The target, a MADF domain-containing protein from Endopterygota: MKGLVNDVWKRIADTMGVPVHELKKKKESLMTSFRANLKKKLLSLKSGAGEEDAYQPIWIFYDVMEVFLRNVYESTSIMNSEENVSKTKQFFNYIYLKQTHHTI

The starting design, a 93-residue minibinder: SIRRLFRTLRRIARRTIRAVRLTGRRSVKRLRRRLRKAKGGSKERKALKKAIKTVLKETPEVVEFVRIYTAPTGAETKEAVLEREAANGGANN

A model of the two together, with the target as the first chain:
């Protein structure tokens, strides 16, 4: 179970010259930043702001990453991989639940 | 169909990495053009230098995030190895 997944993490870590635990921290940091920008965008769109007045994420990679995460979510949902579907669903459910929790 | 999932995720990752790198390069180019026009010692010039540094730092970090995020999971990994070994005698595709 862990052998091949650990091999992928190790290969990436070796390529970057950093330990695996630093890469995992970086992943969490990037996800936190992305979630913050997505929340701002969604709140702006919910307020009915016009296209010019809607919050535009200032993070230059936001649009690319939004497309990426959506494509991964759609692909894993179609393939019915329990682990990938669970991970992707947890990400989108986390964002959705935070939004729903505020509106309840 | 585990092999199909890995192929799809790999394709998505490669496309995304190209787009991230292109976005980073275009942003630095645009920022450098603005920097050349800014007056020396200005607040704008300092902000542009910081923005360029940030883009150059973040571009490879986002690339590695894409690779990590699309890495096989344990269950997918086990199933894909068994499927590959049955088809190819253990050779990588």
């Amino acid at each position: 179970m862990k052998g091949l997944v650990n091999d992928v993490w190790k290969r990436i870590a070796d390529t970057m010259g950093v330990p695996v635990h630093e890469l995992k921290k970086k992943k969490e940091s990037l996800m936190t930043s992305f979630r913050a920008n997505l929340k701002k965008k969604l709140l702006s769109l919910k307020s009915g702001a016009g296209e010019e007045d809607a919050y535009q994420p200032i993070w230059i990679f936001y649009d690319v990453m939004e497309v990426f995460l959506r494509n991964v979510y759609e692909s894993t949902s179609i393939m019915n991989s329990e682990e990938n579907v669970s991970k992707t669903k947890q990400f989108f459910n986390y964002i959705y639940l935070k939004q729903t929790h505020h509106t309840i | 169909s585990i092999r199909r999932l890995f192929r799809t995720l790999r394709r998505i990752a490669r496309r995304t990495i190209r787009a991230v790198r292109l976005t980073g390069r275009r942003s630095v180019k645009r920022l450098r053009r603005r920097l050349r026009k800014a007056k020396g010692g200005s607040k704008e010039r300092k902000a542009l230098k910081k923005a360029i540094k940030t883009v150059l730092k973040e571009t490879p970090e986002v690339v590695e995030f894409v690779r990590i995020y699309t890495a096989p999971t344990g269950a997918e990994t086990k199933e894909a190895v068994l499927e590959r070994e049955a088809a190819n005698g253990g050779a990588n595709n």

The site was largely helical and hydrophobic. The binder's first helix lay along target residues from Ile60 to Thr76, including Phe61, Phe68 and Val72. Its second helix shared that surface and also reached target Trp9, Met16, Lys27, Leu30 and Met31. Nothing was measured: all structures and effects on binding were computed.

The first step was Leu5→Val/Val62→Lys/Phe65→Val/Ile68→Leu. Binder Val62 had touched target Trp59, Phe61 and Met65, and binder Phe65 had lain against target Lys27, Leu30, Met31 and Met65. The predicted effect on binding was severely detrimental. No reliable arrangement of the complex emerged, perhaps because a hydrophobic patch had both gained a charge and lost a ring.

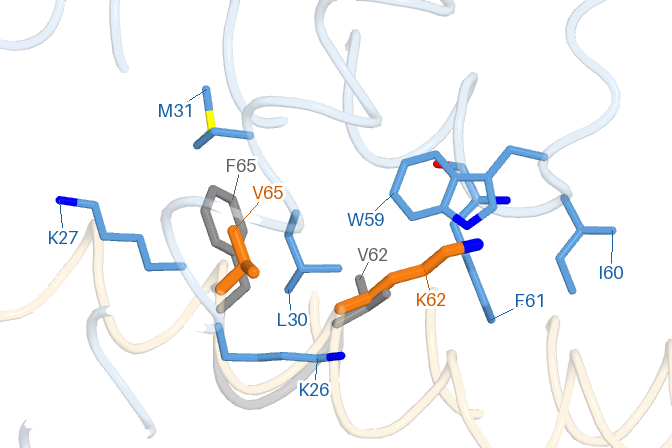
Val62→Lys/Phe65→Val laid onto the earlier pose near target Leu30, Met31 and Trp59, with old side chains gray, new ones orange and target residues blue. Each close-up shows one of several predicted models, with close polar atoms joined by dashes; a bond that most other predictions lack is treated as absent in the text.

Leu5→Tyr/Lys78→Glu altered a leucine touching target Ser75 and Thr76 and a lysine touching target Met1. Predicted binding was about level with the starting design, which was retained. The binder shifted, and the tyrosine reached target Met79 and hydrogen-bonded to Thr76, but these added contacts brought no evident net benefit.

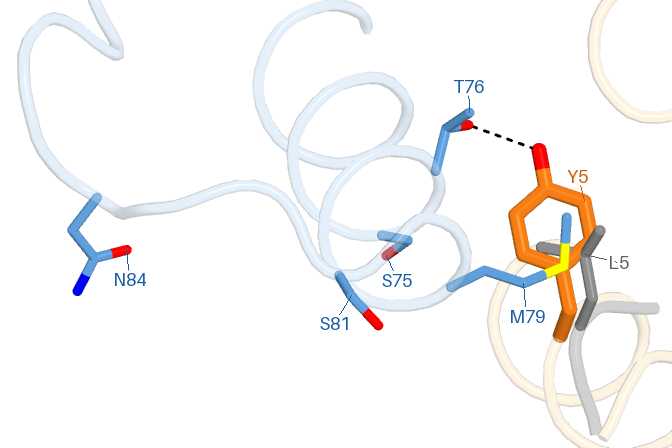
Leu5→Tyr beside target Ser75, Thr76 and Met79.

In Ala19→Gln/Ile68→Val, the alanine had touched target Val64, and the isoleucine target Trp9, Ile12 and Leu23. With this pair, the binder was expected to bind about as tightly, and neither replacement was kept. Glutamine preserved the alanine's contact, while the shorter valine let go of target Leu23, suggesting that this contact was dispensable.

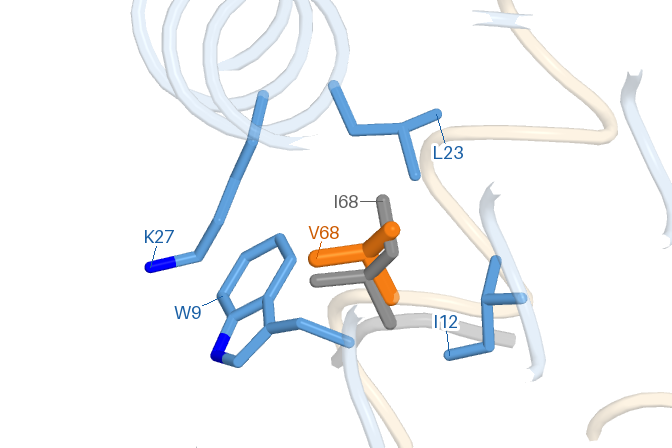
Ile68→Val beside target Trp9, Ile12 and Leu23.

Next came Arg4→Leu/Val55→Phe/Thr59→Ile/Thr77→Ala. Binder Val55 and Thr59 had rested on target Ile60 and Phe61 respectively; the other two had no lasting partner. The complex was predicted to be far weaker than the starting one, and the binder could not be placed with confidence. The larger side chains may have crowded this end of the site, despite suiting its nonpolar character.

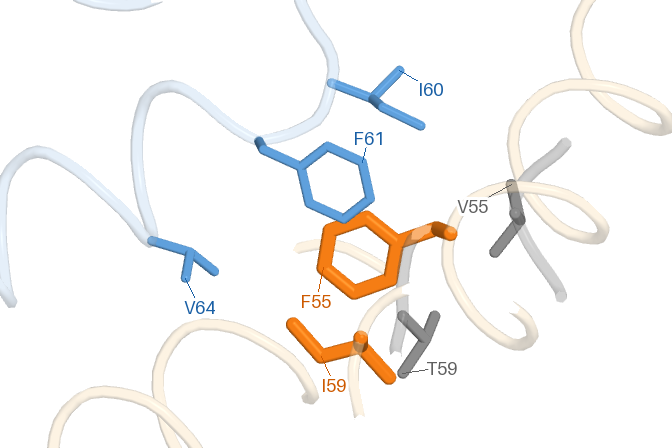
Val55→Phe/Thr59→Ile near target Ile60, Phe61 and Val64.

Phe65→Pro/Glu76→Asp removed the ring beside target Leu30 and Met31 and shortened a glutamate with no stable contact. When introduced, the pair impaired predicted binding. The binder moved, its proline meeting target Phe34 and its Glu58 forming a salt bridge with target Lys41. Proline lacks both the aromatic surface and a backbone amide hydrogen, so packing and helix may both have suffered.

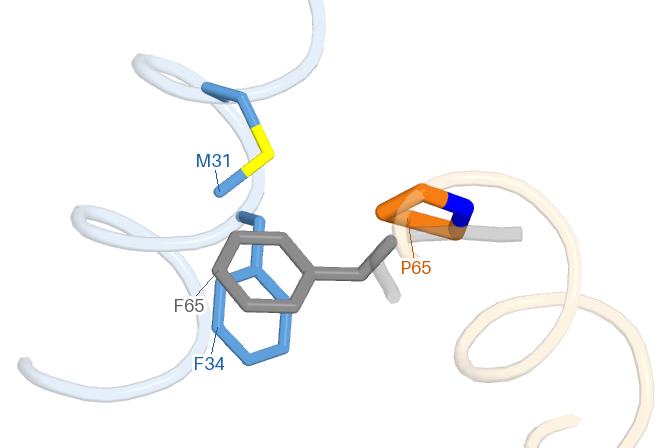
Phe65→Pro near target Met31 and Phe34, with the old binder laid onto the new pose.

Tyr69→Arg/Val81→Ile exchanged a tyrosine lying on target Phe68, Leu69 and Val72, together with a valine that had no regular partner. The computed effect on binding was roughly neutral, and the starting design stayed. Arginine retained only target Phe68, so the tyrosine apparently mattered less than its contacts implied.

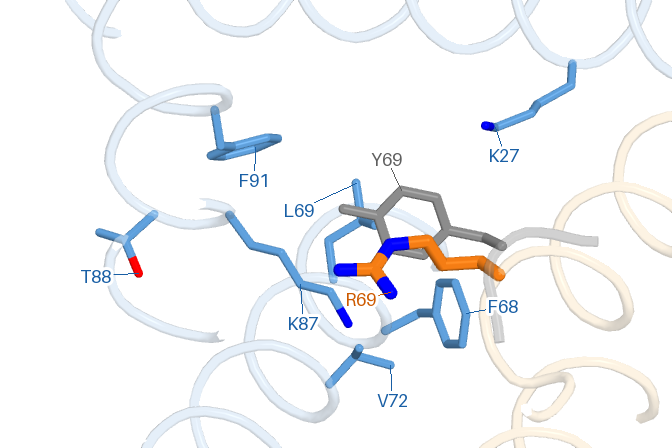
Tyr69→Arg beside target Phe68, Leu69 and Val72.

In Thr16→Val/Glu58→Asp/Thr59→Ser/Val66→Ala, the glutamate had hydrogen-bonded to target Trp59, and the others had together covered target Phe61, Met65 and Phe68. The prediction flagged this variant as probably far looser than the best design so far. It yielded no dependable structure, though shortening three interface side chains at once could have withdrawn both packing and the hydrogen bond.

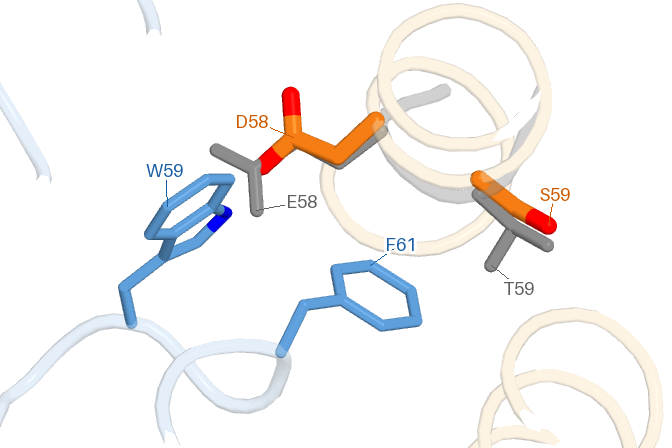
Glu58→Asp/Thr59→Ser near target Trp59 and Phe61.

Pro72→Glu/Ala80→Glu replaced a proline that grazed target Val8 and an alanine without a steady contact. With these glutamates, the binder was expected to bind far more tightly, and the variant became the best design so far. In a shifted complex, binder Glu72 lay against target Trp9, hydrogen-bonded to it and formed a salt bridge with target Lys27, whereas binder Glu80 only brushed target Ile78. The polar pairing and the removal of a proline from a helix offered plausible explanations, although neither replacement was tested alone.

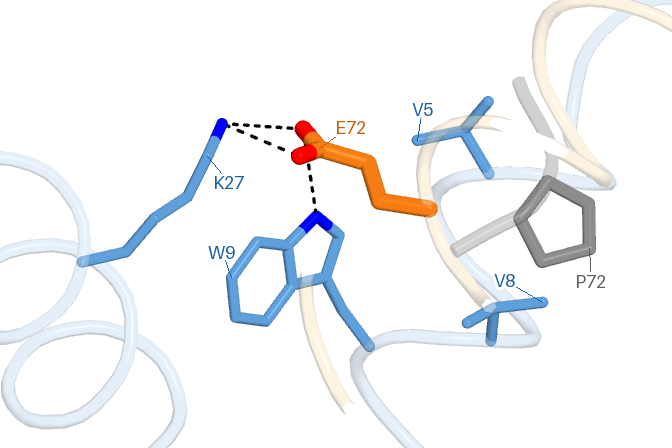
Pro72→Glu near target Val8, Trp9 and Lys27, with the old binder laid onto the new pose.

With both glutamates carried forward, the next step was Thr8→His/Thr59→Leu/Phe65→Ile/Thr70→Gln. The threonines had skimmed target Ser75, Phe61 and Phe68, while the phenylalanine still occupied its patch. The modelled complex was much weaker than that of the best design so far. The binder slid, and the isoleucine left target Met31 and Met65 while gaining Leu23 and Lys26. A branched side chain may have substituted poorly for the flat ring.

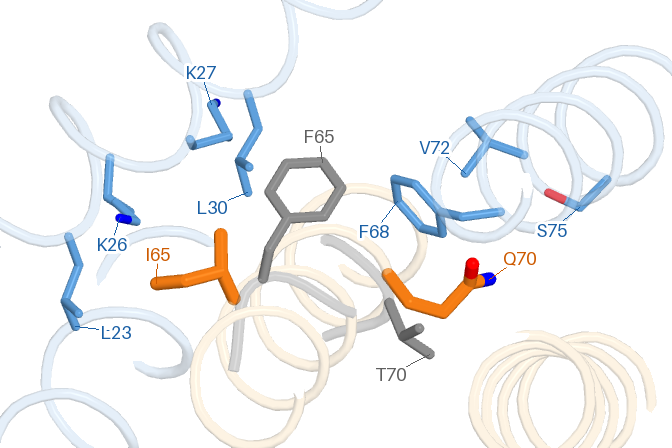
Phe65→Ile/Thr70→Gln near target Leu23, Lys27, Leu30 and Phe68.

Phe65→Leu/Ala71→Gly/Glu80→Ile/Arg84→Ile changed the same ring and three residues in glancing contact with target Val8, Ile12 or Ile78. Introducing them weakened predicted binding. Leucine kept all the phenylalanine's partners, so the contacts did not explain the loss; a less complete fit or a helix loosened by glycine might have contributed.

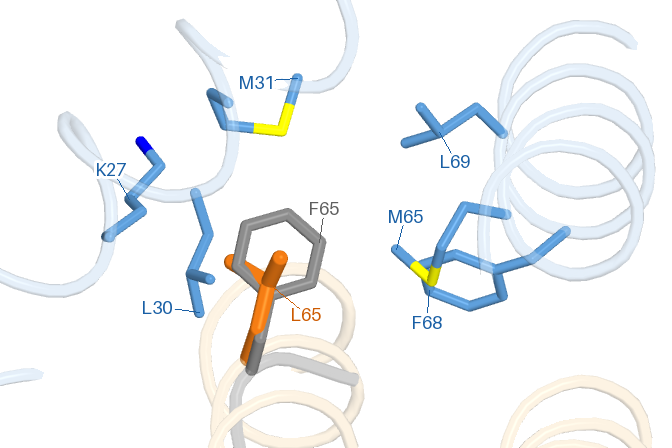
Phe65→Leu among target Lys27, Leu30, Met31 and Met65.

In Ile12→Pro/Thr77→Ser/Glu79→Asn/Glu83→Asp, the isoleucine had touched target Phe68 and Asn71, and the threonine target Thr76. Binder Glu79 had hydrogen-bonded to the backbone of target Gly3, Leu4 and Val5. The predicted effect was detrimental. Asparagine bonded to the backbone of target Met1 instead, and the proline and serine scarcely reached the target. A carboxylate suits the exposed amides at the start of a helix, so its loss probably hurt, as may the proline.

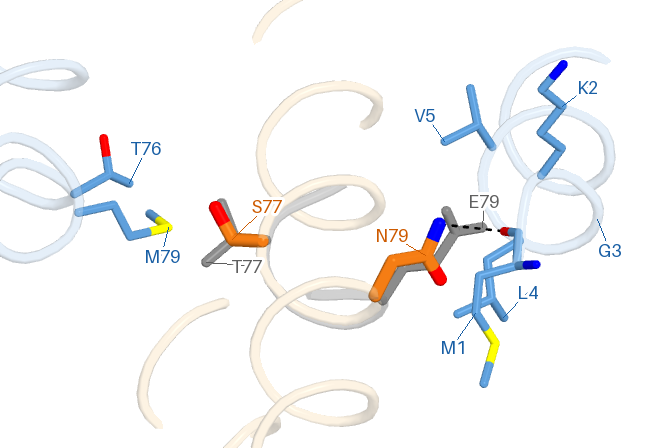
Glu79→Asn/Thr77→Ser near target Met1 through Val5 and Thr76.

Glu64→Trp/Phe65→Glu/Val66→Phe/Thr77→Tyr involved residues resting, in order, on the target's Met16, Leu30–Met31 patch, Phe68 and Thr76. The variant was predicted to be looser than the best design so far. The tryptophan added target Ile12 and the new phenylalanine target Met65, but binder Glu65 lost target Met31 and Met65. A charge in that mostly nonpolar patch may have outweighed the extra packing.

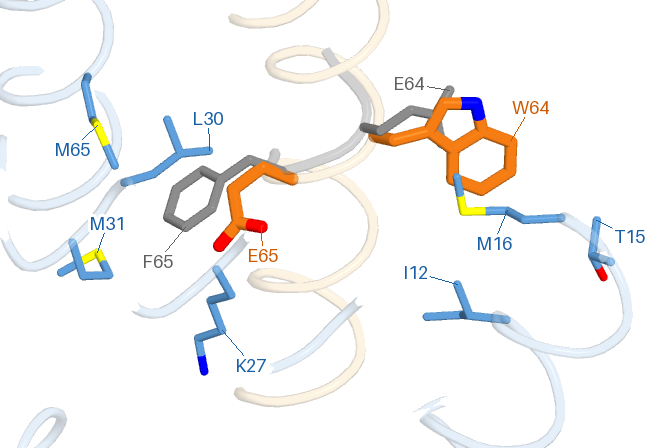
Phe65→Glu/Glu64→Trp near target Ile12, Met16, Lys27 and Leu30.

Arg14→Lys/Leu48→Ile concerned two residues without persistent target contacts. With them replaced, the binder was expected to bind about as tightly, and the pair was set aside. Neither new side chain engaged the target, consistent with conservative changes outside the interface.

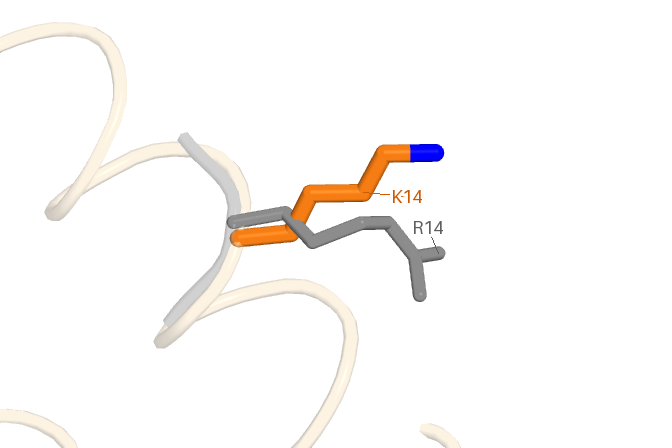
Arg14→Lys, with no target residue near enough to be drawn.

Ile12→Met/Glu72→Trp altered the isoleucine on target Phe68 and Asn71 and the glutamate linking target Trp9 and Lys27. The resulting complex was computed to be weaker than that of the best design so far. Methionine traded target Phe68 for Val72. Tryptophan touched target Trp9, Lys27 and Lys98 but made neither the hydrogen bond nor the salt bridge, suggesting that bulk could not replace polar complementarity.

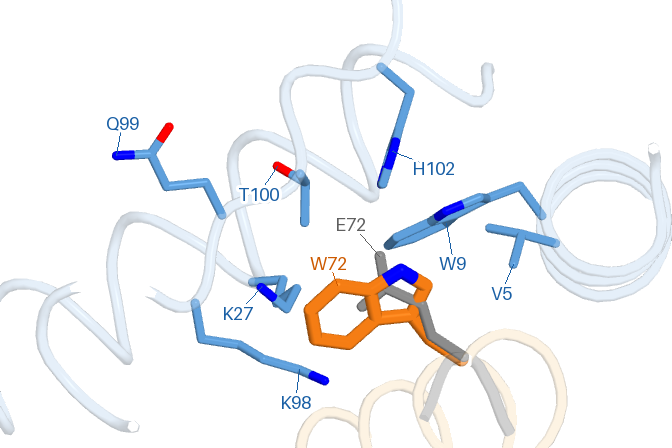
Glu72→Trp beside target Trp9, Lys27 and Lys98.

In Val55→Leu/Val62→Ile, the first valine had touched target Ile60, and the second target Phe61 and Met65. When introduced, the pair had little effect on predicted binding and was not kept. Leucine added target Phe61, while isoleucine gained target Leu30 and Trp59 and lost Met65. Both positions seemed to accept modest aliphatic growth without rewarding it.

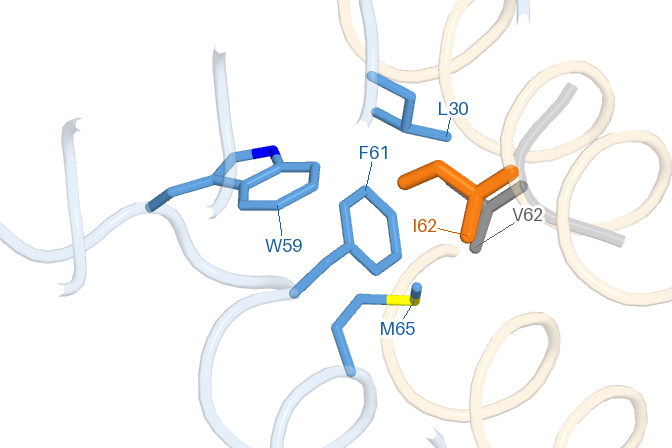
Val62→Ile among target Leu30, Trp59, Phe61 and Met65.

Thr8→Val/Phe65→His/Glu72→Asp/Ala75→Ile revisited the ring, the linking glutamate and the threonine near target Ser75, and enlarged an alanine on target Leu4, Val5 and Val8. The modelled effect on binding was strongly detrimental. In a displaced complex, histidine kept only target Leu30 and Met31, and isoleucine lost target Leu4. Aspartate held the salt bridge to target Lys27 but lost Trp9, perhaps being too short to span both.

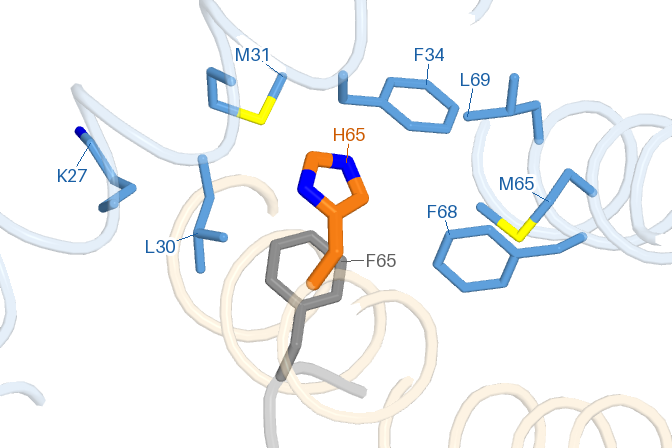
Phe65→His near target Lys27, Leu30, Met31 and Met65.

In Ile12→Leu/Thr16→Asp/Tyr69→Asn/Glu80→Leu, the first three residues had all touched target Phe68, with the tyrosine also reaching target Lys27, Leu69 and Val72. Predicted binding was nearly indistinguishable from that of the best design so far, which stood. Aspartate and asparagine touched only target Phe68, and binder Leu12 only target Asn71. Either this surface was forgiving, or new contacts elsewhere, such as binder Phe65 with target Phe68, compensated.

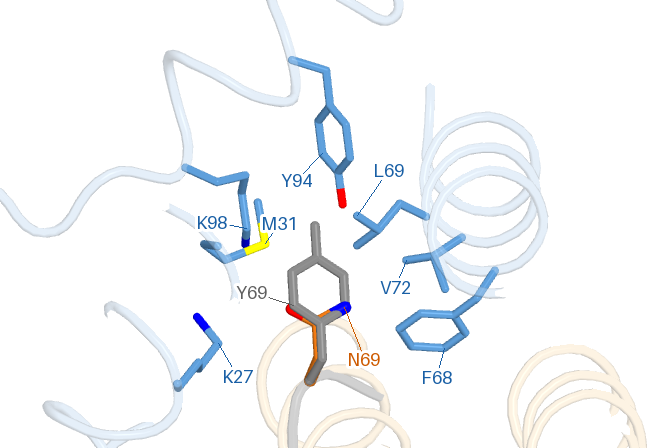
Tyr69→Asn near target Lys27, Phe68, Leu69 and Val72.

In Leu5→Tyr/Val63→Ile/Arg67→Ile/Glu76→Val, the leucine had touched target Thr76 and the glutamate target Val5; the others had no steady partner. With these replacements, the binder was expected to bind more tightly, and all four were kept. Tyrosine hydrogen-bonded to target Thr76 and lay against Ser75 and Met79. Binder Ile67 met target Met16, binder Val76 stayed on target Val5, and binder Ile63 remained unengaged. Better nonpolar matching may have helped; the tyrosine had made the same contacts in an earlier neutral step and could not take the credit alone.

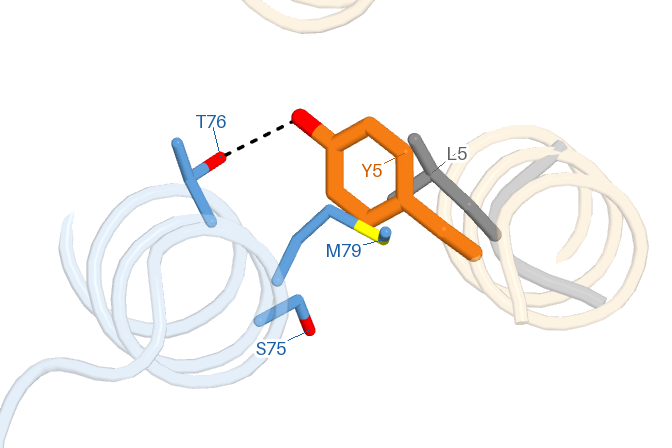
Leu5→Tyr with target Ser75, Thr76 and Met79.

The best design overall thus carried Leu5→Tyr/Val63→Ile/Arg67→Ile/Pro72→Glu/Glu76→Val/Ala80→Glu and was predicted to bind far more tightly than the starting design, with a confidently modelled interface.

Its sequence: SIRRYFRTLRRIARRTIRAVRLTGRRSVKRLRRRLRKAKGGSKERKALKKAIKTVLKETPEVIEFVIIYTAETGAVTKEEVLEREAANGGANN

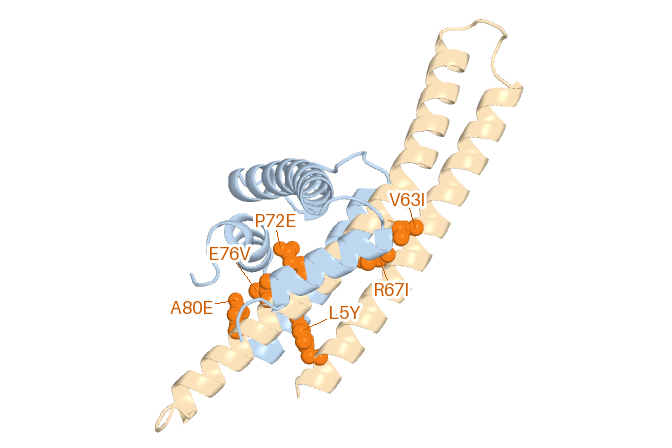
The whole final complex, with the target pale blue, the binder pale orange and side chains differing from the start shown as orange spheres.

The predictions favored a hydrophobic center with well-placed polar contacts around it. Binder position 65 appeared to need phenylalanine against target Lys27, Leu30, Met31 and Met65: every variant that replaced it fared worse, though always in company with other replacements. Medium aliphatic residues suited binder positions 55, 62 and 68. Among polar groups, the favored designs had glutamate at binder 72 for target Trp9 and Lys27, at 79 for the backbone of target Gly3 to Val5, and at 58 for target Trp59. Tyrosine at binder 5 and nonpolar residues at 67 and 76 accompanied a further gain, whereas position 69 tolerated very different side chains.

The predictions disfavored variants that put proline into the interface helices, placed charge at binder 62 or 65, or shortened those glutamates. Every variant that replaced binder Thr59 also did far worse, although none isolated it. Added bulk was no assurance of tighter predicted binding; the favored binder kept its central phenylalanine and presented carboxylates where the target offered a positive charge or hydrogen-bond donors.